User: I'm looking at a nanobody modelled against a PIN domain-containing protein from bacteria; the sequence may be just one domain of it. Residues are numbered straight along each chain.
Target sequence: MKLYLLDANVLITANRDYYSMEMVPVFWEWLLHMAERGHVKMPIETLEEVRDGGGKVKKDALVSWLNRADVYEKLVLEEDAVPEIVAAVMAKGYAPDLDETELEAVGRDPFLIAYAAADRDNRVVVSIEVSAPAKKRANRRVPDACHDNGVSVCNTFTMLRELGFTTAWIKPAA
Starting nanobody: EVQLVESGGGLVQAGGSLRLSCVASGIILSRSIVAWYRQPPGNERDWVATIWGSYTKYADSVKGRFTVSRDNAKNTLYLQMNSLEPEDTATYYCWDGISKIWGQGTLVTVSS

Computed backbone of the complex, before any changes:
């Protein structure tokens, strides 16, 4: 029984490219059901990034969905980051001596990885990034930083296969 | 040699404010993950707030009341504590994630 921890881009690309809320609303209802059952969560740092428009593109439908109290409550990982684990993830996955510019570039990814590292056997990071082991320091990719920290990582489609998403899914009765 | 020295603690009435300082030497705080912790009398050390780069995070119990900040020119970490409650009474420590060094702590007592 694994808990899948989503990075911000998982939801963004799901809405933009694969399962738009307009065209495939069943995906978003299924995702909430998985979150309610404790199979999918988003760390608060990551969720705030999407809600605050940390990127430069407004995500009106996704932001509106995340602002629903029932969505937020089900999706948020109610857990505080352990700073010691975050520090270890930064050092092992990126570098022990990042400068200010590099720290800004890394952003909140070390928190995502640290939440998984706190329970490595039961948690998986979900990322759309492609491994590029030759990248160094702040340019390290999430899958590579995960591997260096002994953290399981998969892409969105692997998560969907493992959790059994299908467009024929029907929400179970309460 | 890395050193962290906290100051600014003291006695304050409920509803009051204090600003704590943590002066660092031997490390550049703007390049590290740094945090405030607190240890209430007779209790375990609890995480309070973290700052790293431009990112800050707070424990639920202090959100909206406490603000962490950093003055890079002075290599100093601050914790601005507003709307203090008796439950905030504790020894406050700063911690550096690169060196893994703790400060000596500064005592904050909030009277009712």
């Amino acid at each position: 029984m694994k808990l899948y921890l989503l990075d911000a881009n998982v939801l963004i690309t799901a809405n933009r490219d694969y399962y738009s809320m307009e065209m495939v609303p069943v995906f978003w209802e299924w995702l909430l059901h998985m979150a309610e059952r404790g199979h999918v969560k988003m760390p608060i740092e990551t969720l705030e990034e999407v809600r605050d428009g940390g990127g430069k593109v407004k995500k009106d439908a996704l932001v509106s969905w995340l602002n629903r109290a029932d969505v937020y409550e089900k999706l948020v990982l109610e857990e505080d980051a352990v700073p010691e684990i975050v520090a270890a993830v930064m050092a092992k996955g990126y570098a022990p001596d990042l400068d200010e510019t590099e720290l800004e570039a890394v952003g909140r990814d070390p928190f995502l990885i640290a939440y998984a590292a706190a329970d490595r056997d039961n948690r998986v990071v979900v990322s759309i990034e492609v491994s590029a082991p030759a990248k160094k320091r702040a340019n390290r990719r999430v899958p590579d930083a995960c591997h260096d920290n002994g953290v399981s990582v998969c892409n969105t489609f692997t998560m969907l296969r493992e959790l059994g998403f299908t467009t024929a899914w029907i929400k179970p009765a309460a | 040699e890395v050193q962290l020295v906290e100051s600014g603690g003291g006695l304050v009435q409920a509803g009051g404010s204090l600003r704590l300082s943590c002066v660092a030497s031997g490390i550049i705080l703007s390049r590290s993950i740094v945090a405030w912790y607190r240890q209430p009398p007779g209790n375990e050390r609890d995480w309070v707030a973290t700052i790293w780069g431009s990112y800050t995070k707070y424990a639920d119990s202090v959100k909206g009341r406490f603000t962490v900040s950093r003055d890079n020119a002075k290599n100093t970490l601050y914790l601005q504590m507003n709307s203090l409650e008796p439950e905030d009474t504790a020894t406050y420590y700063c911690w550096d994630g690169i060196s893994k060094i703790w400060g000596q702590g500064t005592l904050v007592t909030v009277s009712s």
How does the starting design sit?

Reply: It lies across helices and loops of the target, with all three CDRs and some framework taking part. In CDR1, Ser30 hydrogen-bonds to the target's Glu100, Arg31 lies against Asp99, and Ile33 fills a greasy patch of Val86, Ala87 and Met90. In CDR2, Trp52 covers the target's Phe111, Ser54 hydrogen-bonds to Glu104, Tyr55 rests on Glu45 and Arg108, and Lys57 forms a salt bridge with Asp80. Trp95 in CDR3, with framework Tyr37 and Trp47, covers the area around Pro83. Everything here, poses and outcomes alike, is a model's prediction that no experiment has checked.

User: The first trial changes three CDR2 residues together: Gly53Glu + Ser54Asp + Tyr55Val. What happens?

Reply: It comes out far behind the template in the prediction, so the template stays. The model finds no dependable pose, leaving no new contacts to read. Before the swaps, Ser54 bonds to the target's Glu104 and Tyr55 covers Glu45 and Arg108. Two new acids near Glu104 probably invite repulsion, but the trial can't separate them from the loss of the tyrosine.

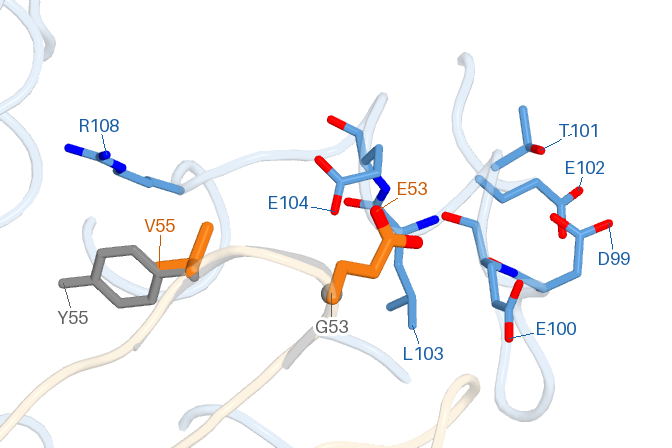
Gly53Glu and Tyr55Val laid onto the earlier pose, near the target's Leu103, Glu104 and Arg108; old side chains are gray, new ones orange and target residues blue. Throughout, dashed lines are the polar contacts of just the one model drawn; the text goes by what most predictions agree on, which may be fewer bonds.

User: Next is a single swap in CDR1, Arg31Tyr. How does it fare?

Reply: The modelled interaction gets weaker, and Arg31 is kept. Tyr31 still lies on the target's Asp99 and even reaches Glu100. Elsewhere, Ser30 stops packing on Glu100, while Tyr55 gains a hydrogen bond to Glu45 but leaves Arg108. A likely reason is that tyrosine lacks arginine's positive charge, which suits these two acids.

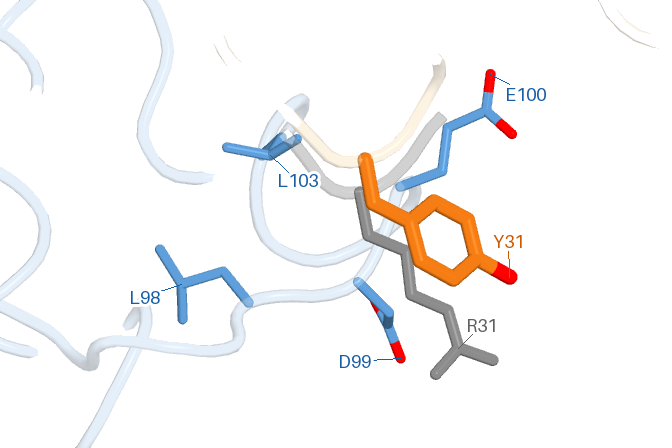
Arg31Tyr beside the target's Asp99 and Glu100.

User: And Ser30Leu + Arg31Lys + Trp52Lys, spanning CDR1 and CDR2?

Reply: This is much less likely to bind, by the model, and the template doesn't change. The pose can't be trusted. What is at stake is Ser30's bond to the target's Glu100, Arg31's contact with Asp99 and Trp52's cover over Phe111. Swapping a broad aromatic for a charged chain at 52 may well hurt, though the three swaps can't be told apart.

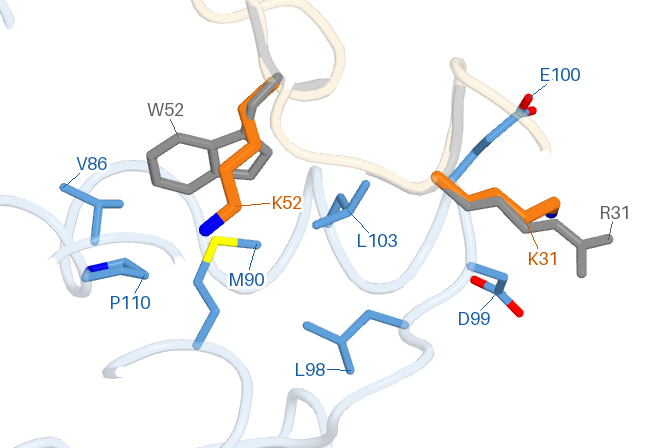
Arg31Lys and Trp52Lys laid onto the earlier pose, near the target's Asp99, Glu100 and Leu103.

User: Back to position 31 alone: Arg31Leu?

Reply: It is expected to reduce affinity by a large margin, so arginine remains. The model no longer settles on a pose. Arg31 rests on the target's Asp99, and leucine, greasy and uncharged, has little to offer an acid.

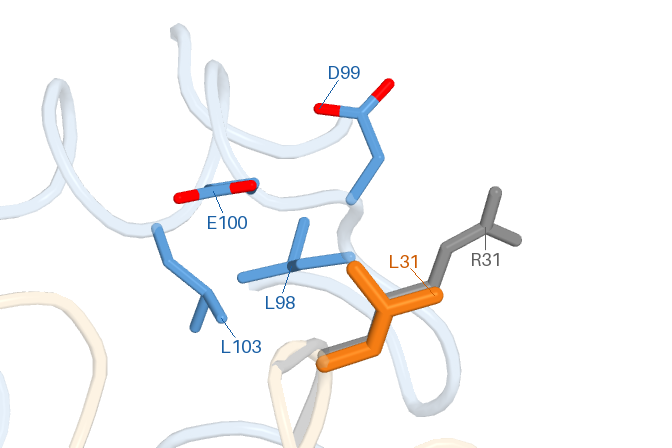
Arg31Leu near the target's Asp99 and Glu100.

User: What about an aromatic without tyrosine's hydroxyl, Arg31Phe?

Reply: It lands far behind in the prediction too, and is not carried forward. Again there is no reliable pose. Phenylalanine has size but neither charge nor polarity, probably a poor match for the acidic pair Asp99 and Glu100 on the target.

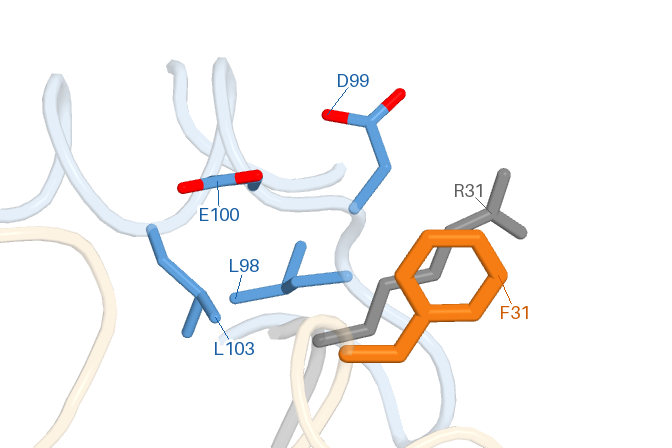
Arg31Phe near the target's Asp99 and Glu100.

User: Now CDR3: Lys100Gly. Does anything change?

Reply: Yes, the swap comes out ahead in the prediction, and Gly100 joins the template. The contacts don't explain it: neither the binder's Lys100 nor Gly100 holds a steady contact with the target, and the one recorded change is that Lys57 stops packing on the target's Glu45.

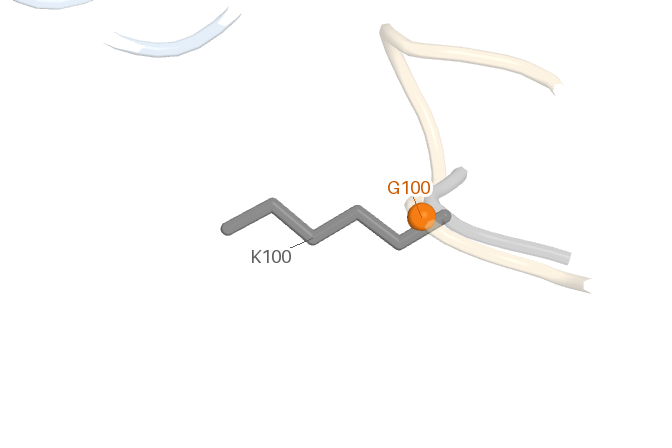
Lys100Gly in the binder's CDR3, with no target residue close enough to be drawn.

User: On that new template, Ser30Ala?

Reply: Predicted affinity is essentially unchanged, and the template keeps Ser30. Alanine loses the hydrogen bond to the target's Glu100 but still packs on it, while Lys57 regains its packing on Glu45. The serine's hydrogen bond therefore seems to contribute little here.

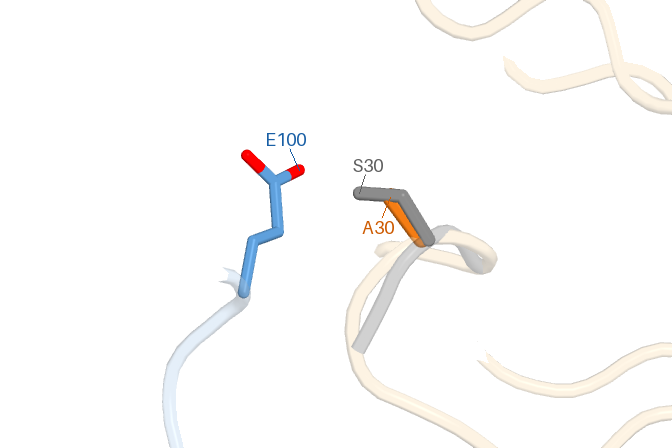
Ser30Ala beside the target's Glu100.

User: Then CDR2, one aromatic for another: Trp52Tyr?

Reply: The modelled interaction gets stronger, and Tyr52 enters the template. In this template Trp52 packs on the target's Met90, Leu103, Gly107, Pro110 and Phe111. Tyr52 keeps Met90, Leu103 and Phe111, and its side chain adds a hydrogen bond to the backbone of Gly107. Ile33 also picks up Met90. Tyrosine probably suits the spot by being both aromatic and polar.

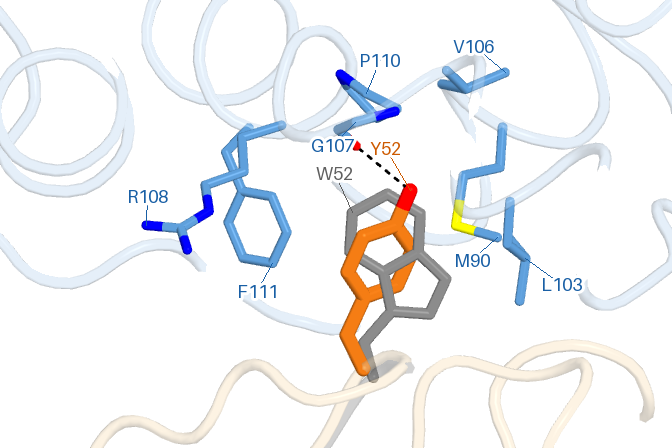
Trp52Tyr among the target's Met90, Leu103, Gly107 and Phe111.

User: Three together next: Ser30Leu + Ala35Leu + Trp95Val.

Reply: This trio falls far behind the template, by the model, and none of it is kept. No convincing pose emerges. Before the swaps, Ala35 packs on the target's Pro83 and Trp95 on Pro83 and Glu84. Valine is much smaller than tryptophan, so lost cover there is a plausible cause, but no single swap can be blamed.

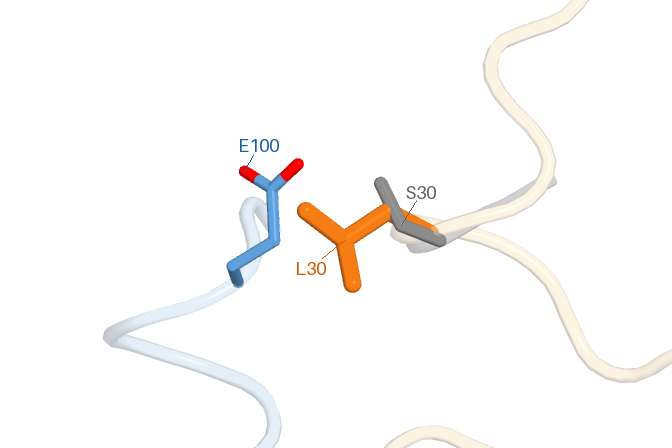
Ser30Leu laid onto the earlier pose, beside the target's Glu100.

User: How about Tyr55His on its own?

Reply: It is expected to reduce affinity sharply, so Tyr55 stays. Tyr55 hydrogen-bonds to the target's Glu45 and packs on Glu45, Arg108 and Phe111; His55 packs only on Gly107. Arg31 also loses its salt bridge and packing with Glu100, and Ile33 leaves Pro83. New contacts from Ser54 to Glu104 and from Lys57 to Glu45 don't make up for this. Histidine's smaller ring probably covers too little.

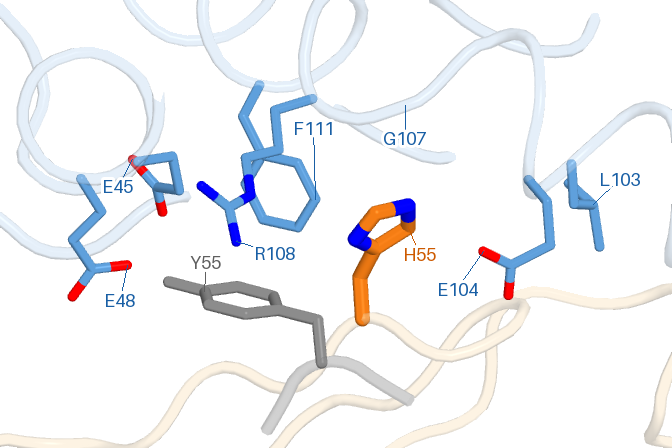
Tyr55His near the target's Glu45, Gly107, Arg108 and Phe111.

User: Next comes Ile28Arg + Thr50Ser + Tyr52Ile.

Reply: The combination is less likely to bind than the template, by the model, and is dropped. Arg28 finds no steady contact, and Ser50 only grazes the target's Pro83, as Thr50 does. Ile52 still packs on Met90, Leu103 and Phe111 but can't make the side-chain bond to Gly107, a loss that may contribute. Lys57 also gives up its salt bridge with Asp80, while Ser54 regains its bonds to Glu104.

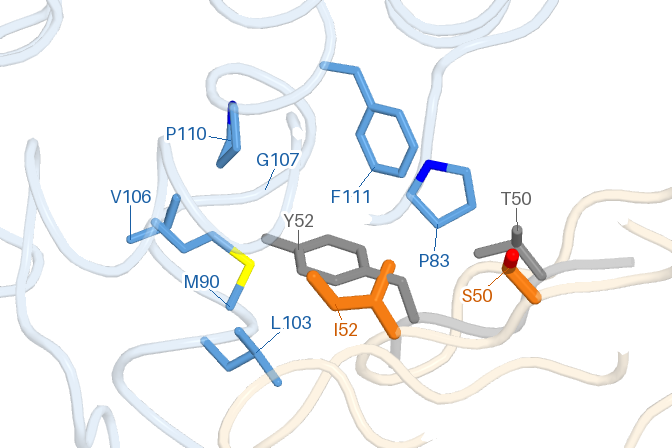
Tyr52Ile and Thr50Ser near the target's Pro83, Met90, Gly107 and Phe111.

User: And Ser30Ile + Arg31Asp + Tyr52Leu?

Reply: The prediction puts it well behind, and the template holds. Ile30 packs on the target's Glu100. Asp31 stays on Asp99 and bonds to the backbone of Glu100, but the salt bridge from Arg31 to Glu100 is gone. Leu52 keeps its greasy contacts without the bond to Gly107. An acid facing acids is a likely part of the problem, though the swaps came together.

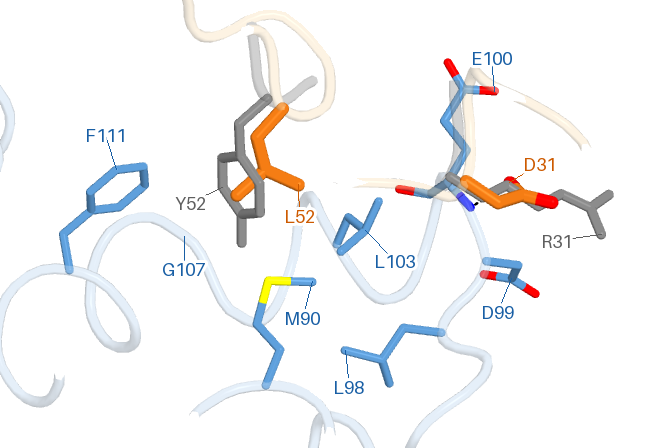
Tyr52Leu and Arg31Asp near the target's Met90, Asp99, Glu100 and Gly107.

User: Another trio: Arg31His + Lys57Asn + Ala59Phe.

Reply: This one is expected to enhance affinity, and all three swaps are carried forward. His31 still packs on the target's Asp99 and Glu100, without the salt bridge. Asn57 trades Lys57's salt bridges with Glu45 and Asp80, and its bond to Tyr115, for one hydrogen bond to Asp80. Phe59 has no steady contact. Ser30 loses its bond to Glu100, while Ile33 gains Phe111 and Trp95 gains Ala87. That extra greasy contact may help, but no one swap can claim the credit.

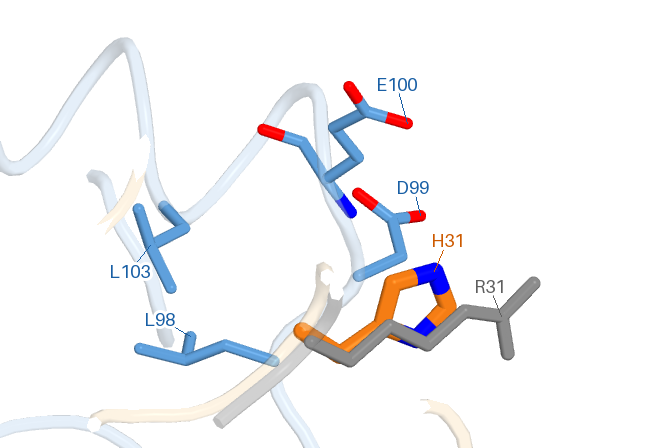
Arg31His beside the target's Asp99 and Glu100.

User: With those in place, Tyr52Lys?

Reply: It drops far behind in the prediction, and Tyr52 remains. The model offers no pose to rely on. Tyr52 sits among the target's Met90, Leu103 and Phe111 and bonds to the backbone of Gly107; lysine's charge is probably a poor fit for such greasy company.

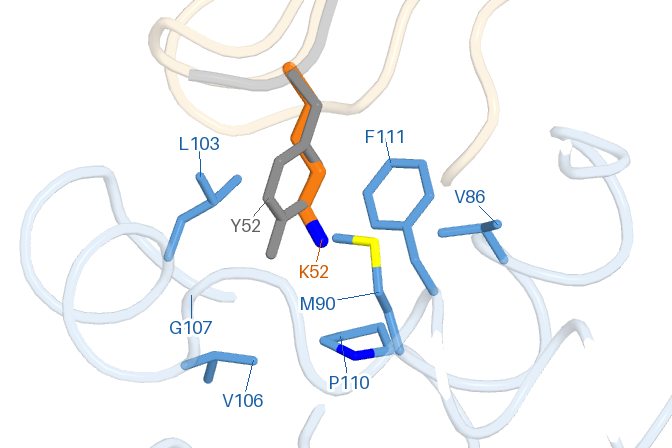
Tyr52Lys laid onto the earlier pose, near the target's Met90, Leu103, Gly107 and Phe111.

User: Gly53Ser, just next door?

Reply: The model sees no real difference, so the template keeps Gly53. Ser53 grazes the target's Leu103 and Glu104, where glycine grazes only Leu103. Asn57 loses its bond to Asp80 and Trp95 its contact with Ala87. Position 53 lies at the edge of the contact, which may be why so little changes.

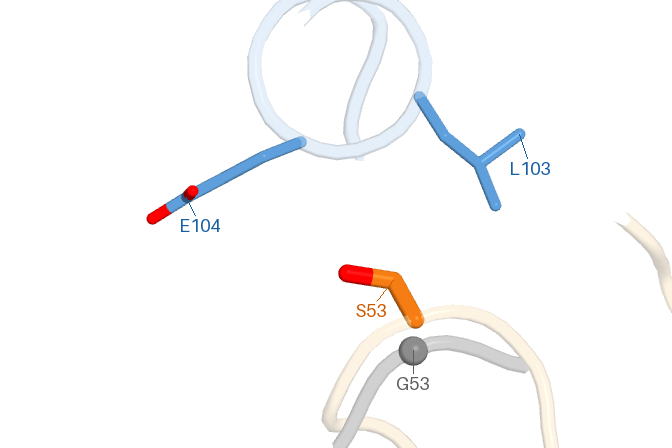
Gly53Ser near the target's Leu103 and Glu104.

User: And Ser30Asp + Ile33Leu + Tyr52Ser?

Reply: The modelled interaction gets much weaker, and nothing is adopted. No trustworthy pose appears. Ile33 packs on the target's Pro83, Val86, Ala87, Met90 and Phe111, and Tyr52 covers much of the same greasy surface. Serine is probably too small to replace that tyrosine, though the other two swaps may share the blame.

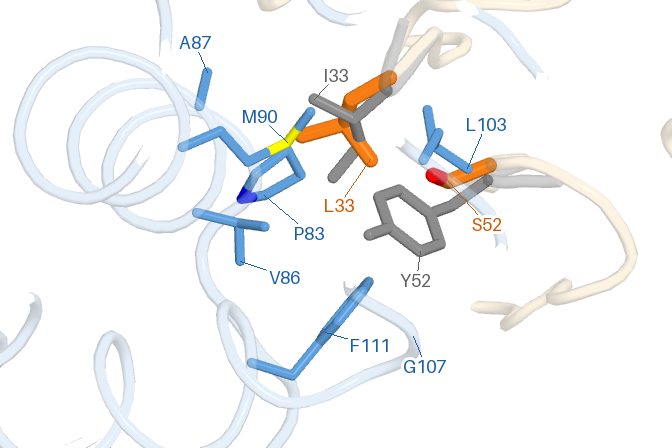
Ile33Leu and Tyr52Ser laid onto the earlier pose, near the target's Val86, Met90, Leu103 and Phe111.

User: That was the last trial. Which design stands as the best?

Reply: The template carrying Lys100Gly, Trp52Tyr, Arg31His, Lys57Asn and Ala59Phe, predicted to be far better than the start.
Final design: EVQLVESGGGLVQAGGSLRLSCVASGIILSHSIVAWYRQPPGNERDWVATIYGSYTNYFDSVKGRFTVSRDNAKNTLYLQMNSLEPEDTATYYCWDGISGIWGQGTLVTVSS

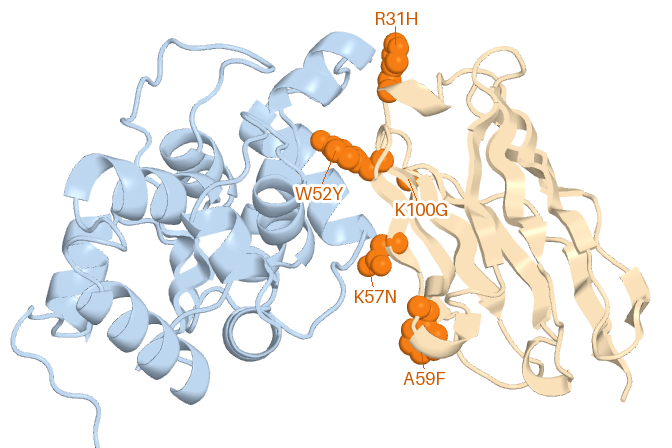
The whole final complex, target pale blue and binder pale orange, with the side chains that differ from the start as orange spheres.

User: So what does this target want from a binder?

Reply: The predictions favor a greasy, aromatic center with polar edges. Position 52 wants an aromatic that can also hydrogen-bond: tyrosine beats tryptophan in a direct comparison, and lysine alone fails badly. Isoleucine, leucine and serine also fall behind there, but only alongside other swaps. Position 55 favors tyrosine, which spans the target's Glu45, Arg108 and Phe111; histidine does much worse. Ile33 and Trp95 fill the surface around Pro83, Ala87 and Met90, and the trials replacing them do poorly, though never with those swaps alone.

Position 31 faces the target's Asp99 and Glu100. Arginine serves well there and histidine is accepted within a winning trio, while tyrosine, leucine and phenylalanine each lose ground alone. Position 57, near Asp80, works with lysine or, in that same trio, asparagine. Positions 30 and 53 tolerate a small change, alanine and serine respectively. Glycine at 100 is favored for reasons the contacts don't show.

What to avoid is extra acid near the target's Asp99, Glu100 and Glu104: each trial adding one falls far behind, though always with other swaps in play.